Biochemist: How does a binder grip a mostly helical surface where charged groups, which prefer water, lie among nonpolar side chains, which prefer burial? That is the problem for this nanobody against bacterial deoxyribose-phosphate aldolase.

Target: MKQDDIAKYIDHTVLAANATRDKIEQICKEADQYKFASVCVNSCWVSLCAKLLEKSEVKVCTVVGFPLGAMSSESKAYEAKKAVLAGADEVDMVINIGYLKNHDDDLVQDDITMVKAASGKATLKVIIETCLLNDEEKVRACRLAKASGADYVKTSTGFSTGGATVEDIKLMRKTVGPELGVKASGGVRTYADARAMVDAGATRIGASAGIAIVEGQHGAH

Starting nanobody: QVQLQESGGGLVQAGGSLRLSCTASGRTLSLGAMGWFRQAPGKEREFVATVILIIDYTDYADSVKGRFTISRDNAKNTVYLQMNSLKPEDTAVYYCAAALLGGTRLRTGYSYWGQGTQVTVSS

A model of the two together, with the target as the first chain:
Amino acid sequence: MKQDDIAKYIDHTVLAANATRDKIEQICKEADQYKFASVCVNSCWVSLCAKLLEKSEVKVCTVVGFPLGAMSSESKAYEAKKAVLAGADEVDMVINIGYLKNHDDDLVQDDITMVKAASGKATLKVIIETCLLNDEEKVRACRLAKASGADYVKTSTGFSTGGATVEDIKLMRKTVGPELGVKASGGVRTYADARAMVDAGATRIGASAGIAIVEGQHGAH
Amino acid sequence: QVQLQESGGGLVQAGGSLRLSCTASGRTLSLGAMGWFRQAPGKEREFVATVILIIDYTDYADSVKGRFTISRDNAKNTVYLQMNSLKPEDTAVYYCAAALLGGTRLRTGYSYWGQGTQVTVSS
């Protein structure tokens, strides 16, 4: 088969405020079984995930400044530092959308630079929240994220009015070039959804429906 | 309120070293960053170096990177600027500065300033 196994693109995601330990343990077991790229959890669950996955190739991804991005840069950076010390391999931060809309580009860059520094060698992904931006703002956010040391640009938190679109993935890929990561998230529920995002230029998928996506690739049910 | 006291300035030959100190007193738990700026005669004050206190991240102006090192002693509420390989163009009044938590930027947004200490680098 010439197409990549879709499982290796998936960050298996549980970010609901009411997630319990049992749910976190379940998603870690599932991610290891299906060989997903990562689990993606709120920062309070990082140490548990790191312990459960210590013998696995599955990475631990967390979110910081999530979902609004309007926290102080020091608070986002501290959350990232503590998460990495607790075992996070990857950090997804939310851009300061208000600063971006104000054209306070230096503040947007300072915010990302501080979180990058605090993340050490962990992968940094910057959520731009595409549903709240016009195309100029999407381009500018991606350029600022790349200039500030992001490893990925990511579409959506999943907590706002819209998720990933093929058009936005193409725009983000064009903007950041061939080497930087692009993560599609929000509303990716089926294999067809995930494949369309990968074909458009995504190199990671954030999804809570990871099992359904993988089973759709294999023709199950 | 926060007060900043610099020390360690003086005269030094080109190629030499100096170490500046800045001690913060008062409401020091409210600080997000401490750093150094300098002003040469007839020039605008310029950024030199800073540390973001809660994450221990340091930033440097390009003109001093590799020659100057900022460090701190948390027990003494003190930051240091180790200045090596000094050049005549490093001659300036050096100011310690501090920024409050919640509004910290890397190179701007400093609310508290020391009185300055003179550094003179002779050729």

Structural biologist: Every structure here is predicted, and effects on binding are computed from the modelled interfaces rather than measured. Numbering runs sequentially along each chain, with no antibody scheme. Edits are always in the binder, whose recognition loops are CDR1, CDR2 and CDR3, and each mutant is compared with the incumbent, the best design so far.

Biochemist: What does R105T do in CDR3?

Structural biologist: It is expected to reduce affinity, so the starting design stays. Binder R105 rests against target L107, whereas the mutant has no reliable placement. Arginine's long hydrocarbon stem may cover the leucine in a way that the short threonine cannot.

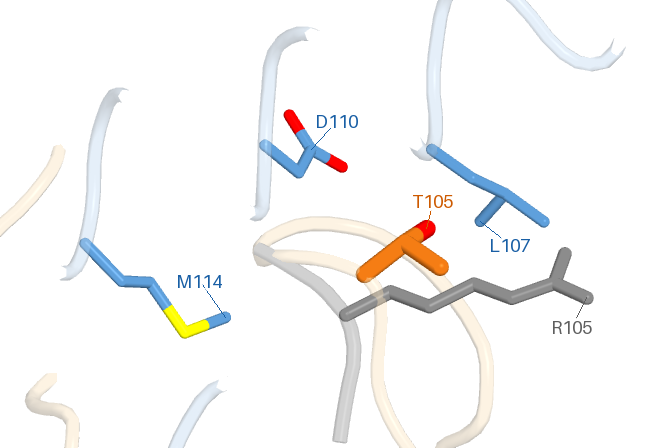
R105T with target L107, D110 and M114, showing the old side chain in gray, the new one in orange and target residues in blue. Throughout, dashed lines are the polar contacts of just the one model drawn; the description keeps to bonds found in a majority of the models.

Biochemist: And G103R, in the same loop?

Structural biologist: Predicted affinity is about unchanged, and the edit is not kept. Glycine and arginine alike only graze target E74, so the added positive charge finds no steady partner.

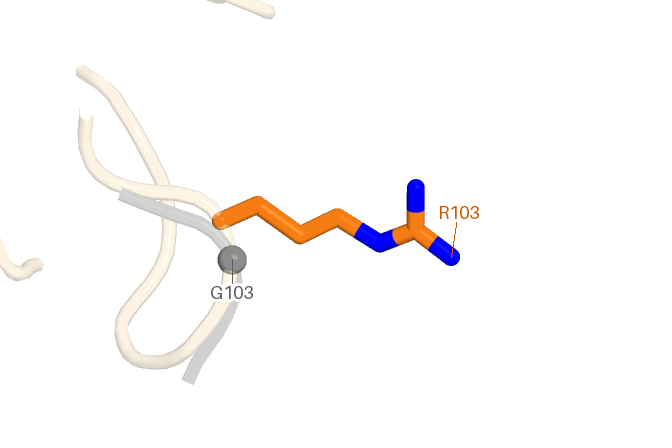
G103R, with no target residue near enough to be drawn.

Biochemist: How does L101S fare, also in CDR3?

Structural biologist: This mutant is expected to enhance affinity and becomes the incumbent. Both side chains make only marginal contact with target E74, so the contacts don't explain the gain. A small polar residue may simply suit the neighborhood of a carboxylate better.

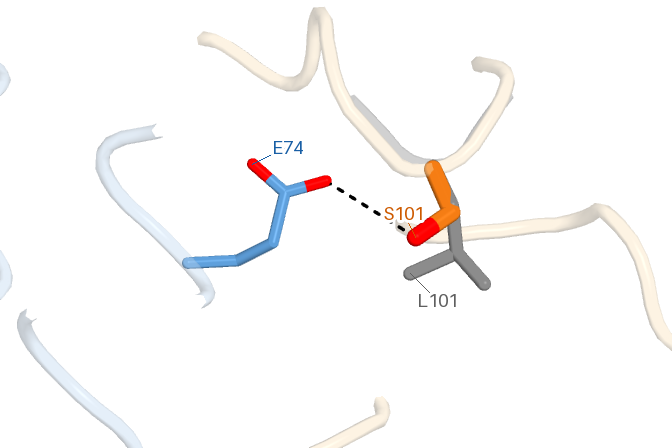
L101S with target E74.

Biochemist: What about G102D, next door?

Structural biologist: That edit is expected to reduce affinity and is dropped. The backbone of binder G102 hydrogen-bonds to target E74, while aspartate loses that bond and merely brushes target S72 and E74. Charge repulsion could be responsible, or the loop may need a backbone shape that glycine adopts more easily.

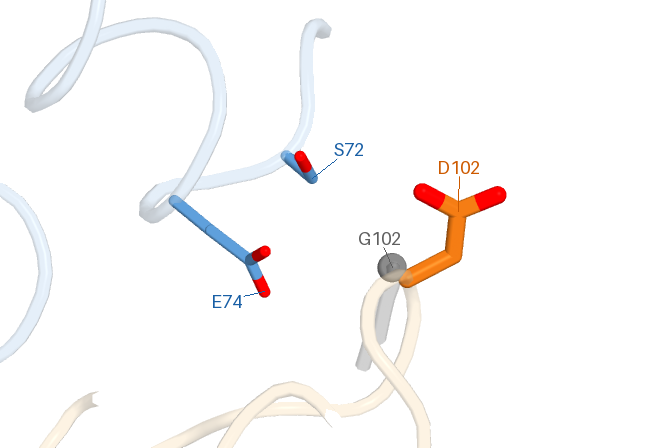
G102D with target S72 and E74.

Biochemist: Further along CDR3, what happens with L106Y?

Structural biologist: It is expected to reduce affinity sharply, so leucine stays. Binder L106 nestles against target D110, T113 and M114, but with tyrosine no convincing complex emerges. The rigid ring and its hydroxyl probably need more room than this patch offers.

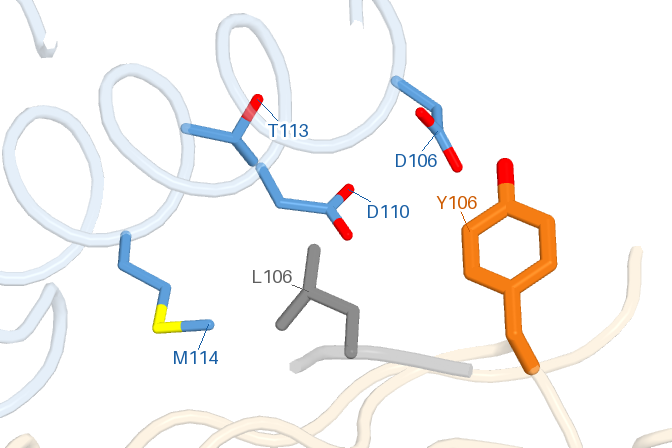
L106Y laid onto the earlier design's pose, with target D106, D110, T113 and M114.

Biochemist: And the CDR3 pair T104V/L106I?

Structural biologist: Together they are expected to enhance affinity, and both join S101 in the incumbent. At binder position 104, threonine's hydrogen bond to target E74 gives way to valine packing against target E74 and M114. Binder I106 keeps leucine's partners, target D110, T113 and M114. Replacing a hydroxyl with a methyl may suit the nearby methionine, or isoleucine's branching may fit better, but neither edit is tested alone.

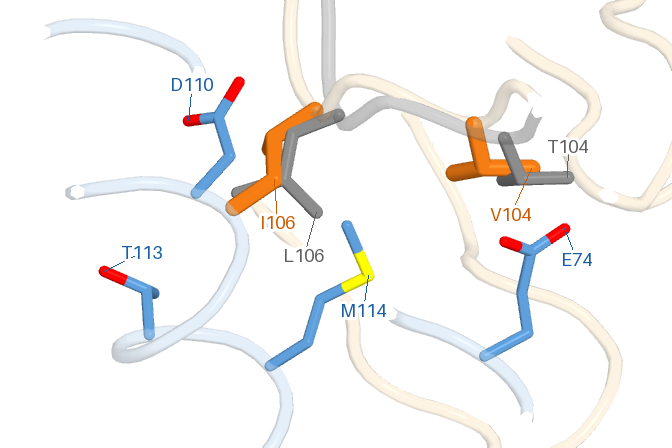
T104V/L106I with target E74, D110, T113 and M114.

Biochemist: What comes of G32S/S101L/G103S/V104T, spanning CDR1 and CDR3?

Structural biologist: The combination is expected to reduce affinity greatly, and the incumbent stands. Binder S32 packs against and hydrogen-bonds to target E74, which glycine only skims, while binder positions 101 and 103 remain peripheral. Binder T104 leaves valine's partners, hydrogen-bonding to target S73 and Y99 and also lying against target L107, D110 and D111. Binder R105 gains a salt bridge to target D106.

Those gains don't explain the loss, although new polar bonds must always repay the cost of shedding water. The mutant also reverses the favorable L101S, but no single edit can be blamed.

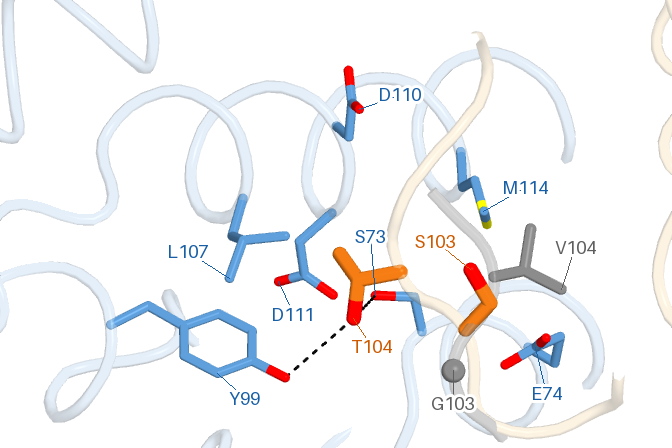
G103S/V104T from this mutant, with target S73, E74, Y99, L107, D110, D111 and M114.

Biochemist: How about L29E/A99Q/G103E/S111D, in the same loops?

Structural biologist: This set is expected to enhance affinity and is carried forward whole. Where binder G103 hardly meets target E74, E103 reaches target Y99, packing against it and forming a hydrogen bond. A carboxylate is a good acceptor for a tyrosine hydroxyl. Binder positions 29, 99 and 111 have no persistent target contact before or after. E103 is thus a plausible contributor, though the others could act through loop shape.

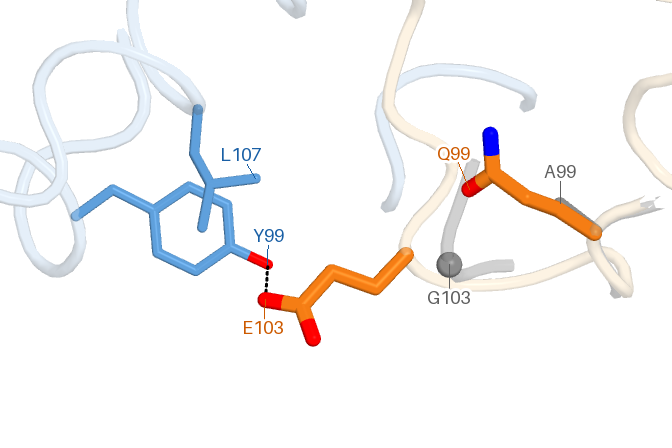
A99Q/G103E from this mutant, with target Y99 and L107.

Biochemist: In CDR2, what does I55M do?

Structural biologist: It is expected to reduce affinity markedly, so isoleucine stays. Binder I55 sits on a nonpolar patch of target A77, M114 and A118. Methionine keeps these and adds target A117, but target M114 now meets binder I52 and loses binder I106. The longer, more flexible chain may disturb packing that CDR2 and CDR3 share.

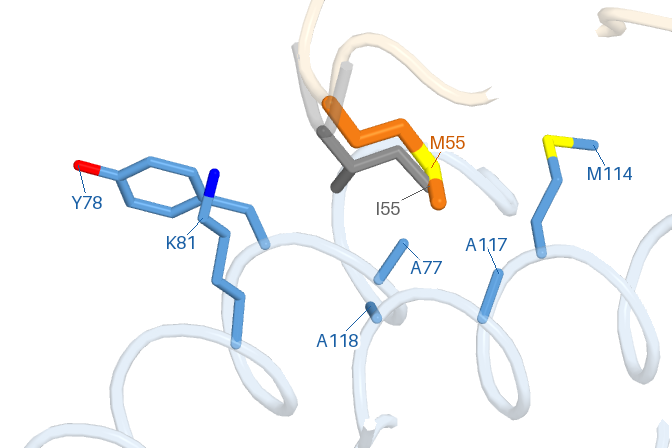
I55M with target A77, Y78, K81, M114, A117 and A118.

Biochemist: And its neighbor, D56M?

Structural biologist: The edit is expected to reduce affinity and is left behind. Binder D56 has a glancing contact with target K81, while methionine has no lasting contact at all. Even a loose attraction between aspartate and lysine may be useful, and methionine may leave nonpolar surface exposed.

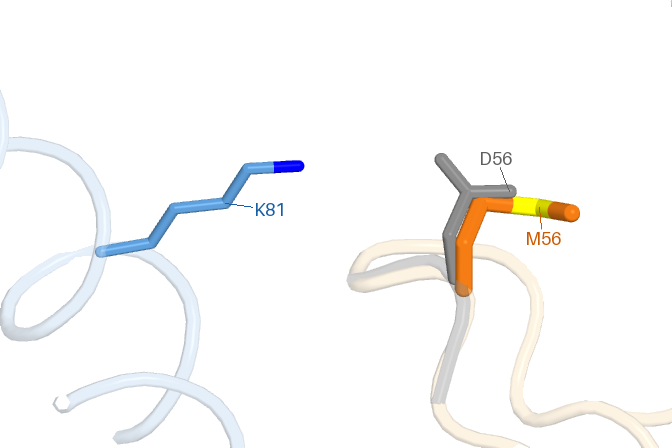
D56M with target K81.

Biochemist: What of I54W/Y57N/E103M/V104F, across CDR2 and CDR3?

Structural biologist: These edits are expected to reduce affinity severely, and none is kept. In the incumbent, I54 lies against target E74 and Y78, Y57 against target A117 and V104 against target E74, while E103 bonds to target Y99. The mutant cannot be placed with confidence. Its new aromatic rings may crowd the interface, asparagine offers less packing surface and methionine lacks the carboxylate, but these effects cannot be separated.

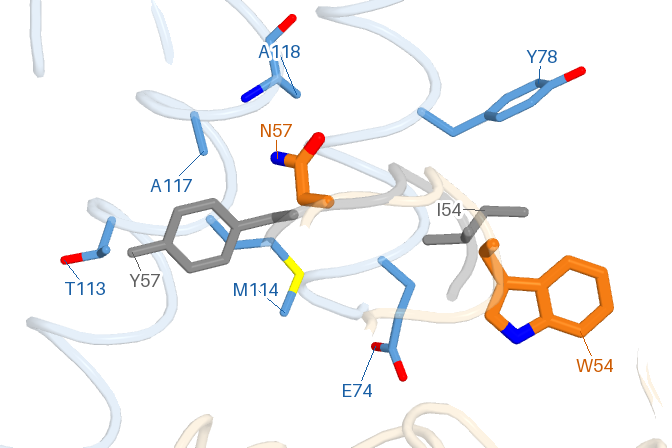
I54W/Y57N from this mutant, with target E74, Y78, T113, M114, A117 and A118.

Biochemist: And I54R/I55L/S101N/R105N, in those loops too?

Structural biologist: The incumbent stays, as this mutant is also expected to reduce affinity greatly. Its binding geometry is uncertain, so only the old contacts can guide us. Besides changing both packing isoleucines in CDR2, it replaces binder S101, which by now hydrogen-bonds to target E74, and binder R105, which covers target L107 and now forms a salt bridge with target D106. Burying arginine's charge at position 54 could be costly, but any of these edits might contribute.

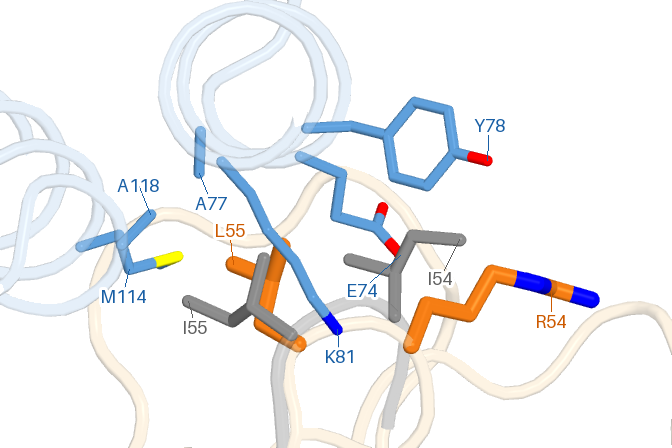
I54R/I55L from this mutant, laid onto the earlier design's pose, with target E74, A77, Y78, K81, M114 and A118.

Biochemist: What does G32E do in CDR1?

Structural biologist: It is expected to reduce affinity steeply, and glycine is retained. Binder G32 scarcely reaches target E74, but glutamate presses against it, bringing like charges together. Hydrogen bonds vanish from binder S101 and G102 to target E74, and from binder E103 to target Y99. Repulsion at CDR1 seems to unsettle CDR3 as well.

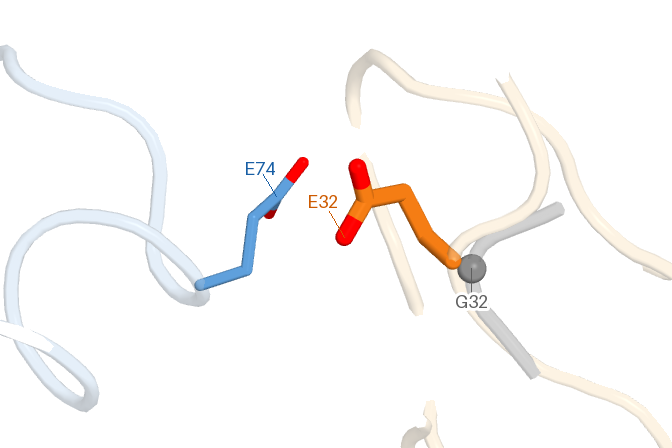
G32E with target E74.

Biochemist: How does I106Y fare in CDR3?

Structural biologist: Tyrosine is expected to reduce affinity by a wide margin and is not adopted. Binder I106 fits against target D110, T113 and M114, with a backbone hydrogen bond to that aspartate; tyrosine keeps only target T113. Binder I55 leaves target M114 for packing and a backbone hydrogen bond with target K81. Binder R105 gains a salt bridge to target D110, and binder E103 loses its bond to target Y99. As with L106Y, the ring appears too bulky, here shifting the wider interface.

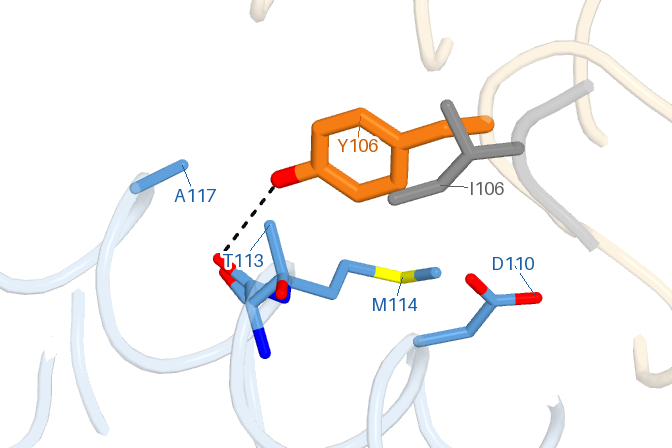
I106Y with target D110, T113, M114 and A117.

Biochemist: Which design comes out best overall?

Structural biologist: The one carrying L29E/A99Q/L101S/G103E/T104V/L106I/S111D. These edits are expected to enhance affinity greatly over the start, although confidence in the modelled interface is only moderate.

Its sequence: QVQLQESGGGLVQAGGSLRLSCTASGRTESLGAMGWFRQAPGKEREFVATVILIIDYTDYADSVKGRFTISRDNAKNTVYLQMNSLKPEDTAVYYCAAQLSGEVRIRTGYDYWGQGTQVTVSS

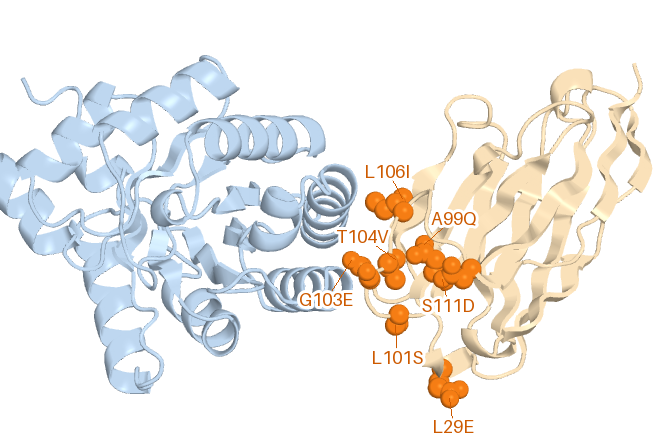
The whole final complex, with the target pale blue, the binder pale orange and side chains that differ from the start as orange spheres.

Biochemist: So what does this target want from a binder?

Structural biologist: The predictions favor compact, branched nonpolar side chains against the helices: binder I54 on target E74 and Y78, I55 on target A77, M114 and A118, V104 on target E74, and I106 on target D110, T113 and M114. Binder Y57 extends that packing to target A117.

They also favor matched polar partners around it. Target E74 takes hydrogen bonds from binder S101 and the backbone of G102, while target Y99 pairs with binder E103. Binder R105 supplies a charge for target D106 and a stem for target L107, and binder D56 is worth keeping near target K81. Support for choosing E103, V104 and I106 over the starting residues comes only from combined edits.

The predictions argue against acids at binder positions 32 and 102, close to target E74, and against tyrosine at binder 106, methionine at 55 or 56, and threonine at 105. They favor preserving the packing around target M114 and the bonds to target E74 over simply adding contacts.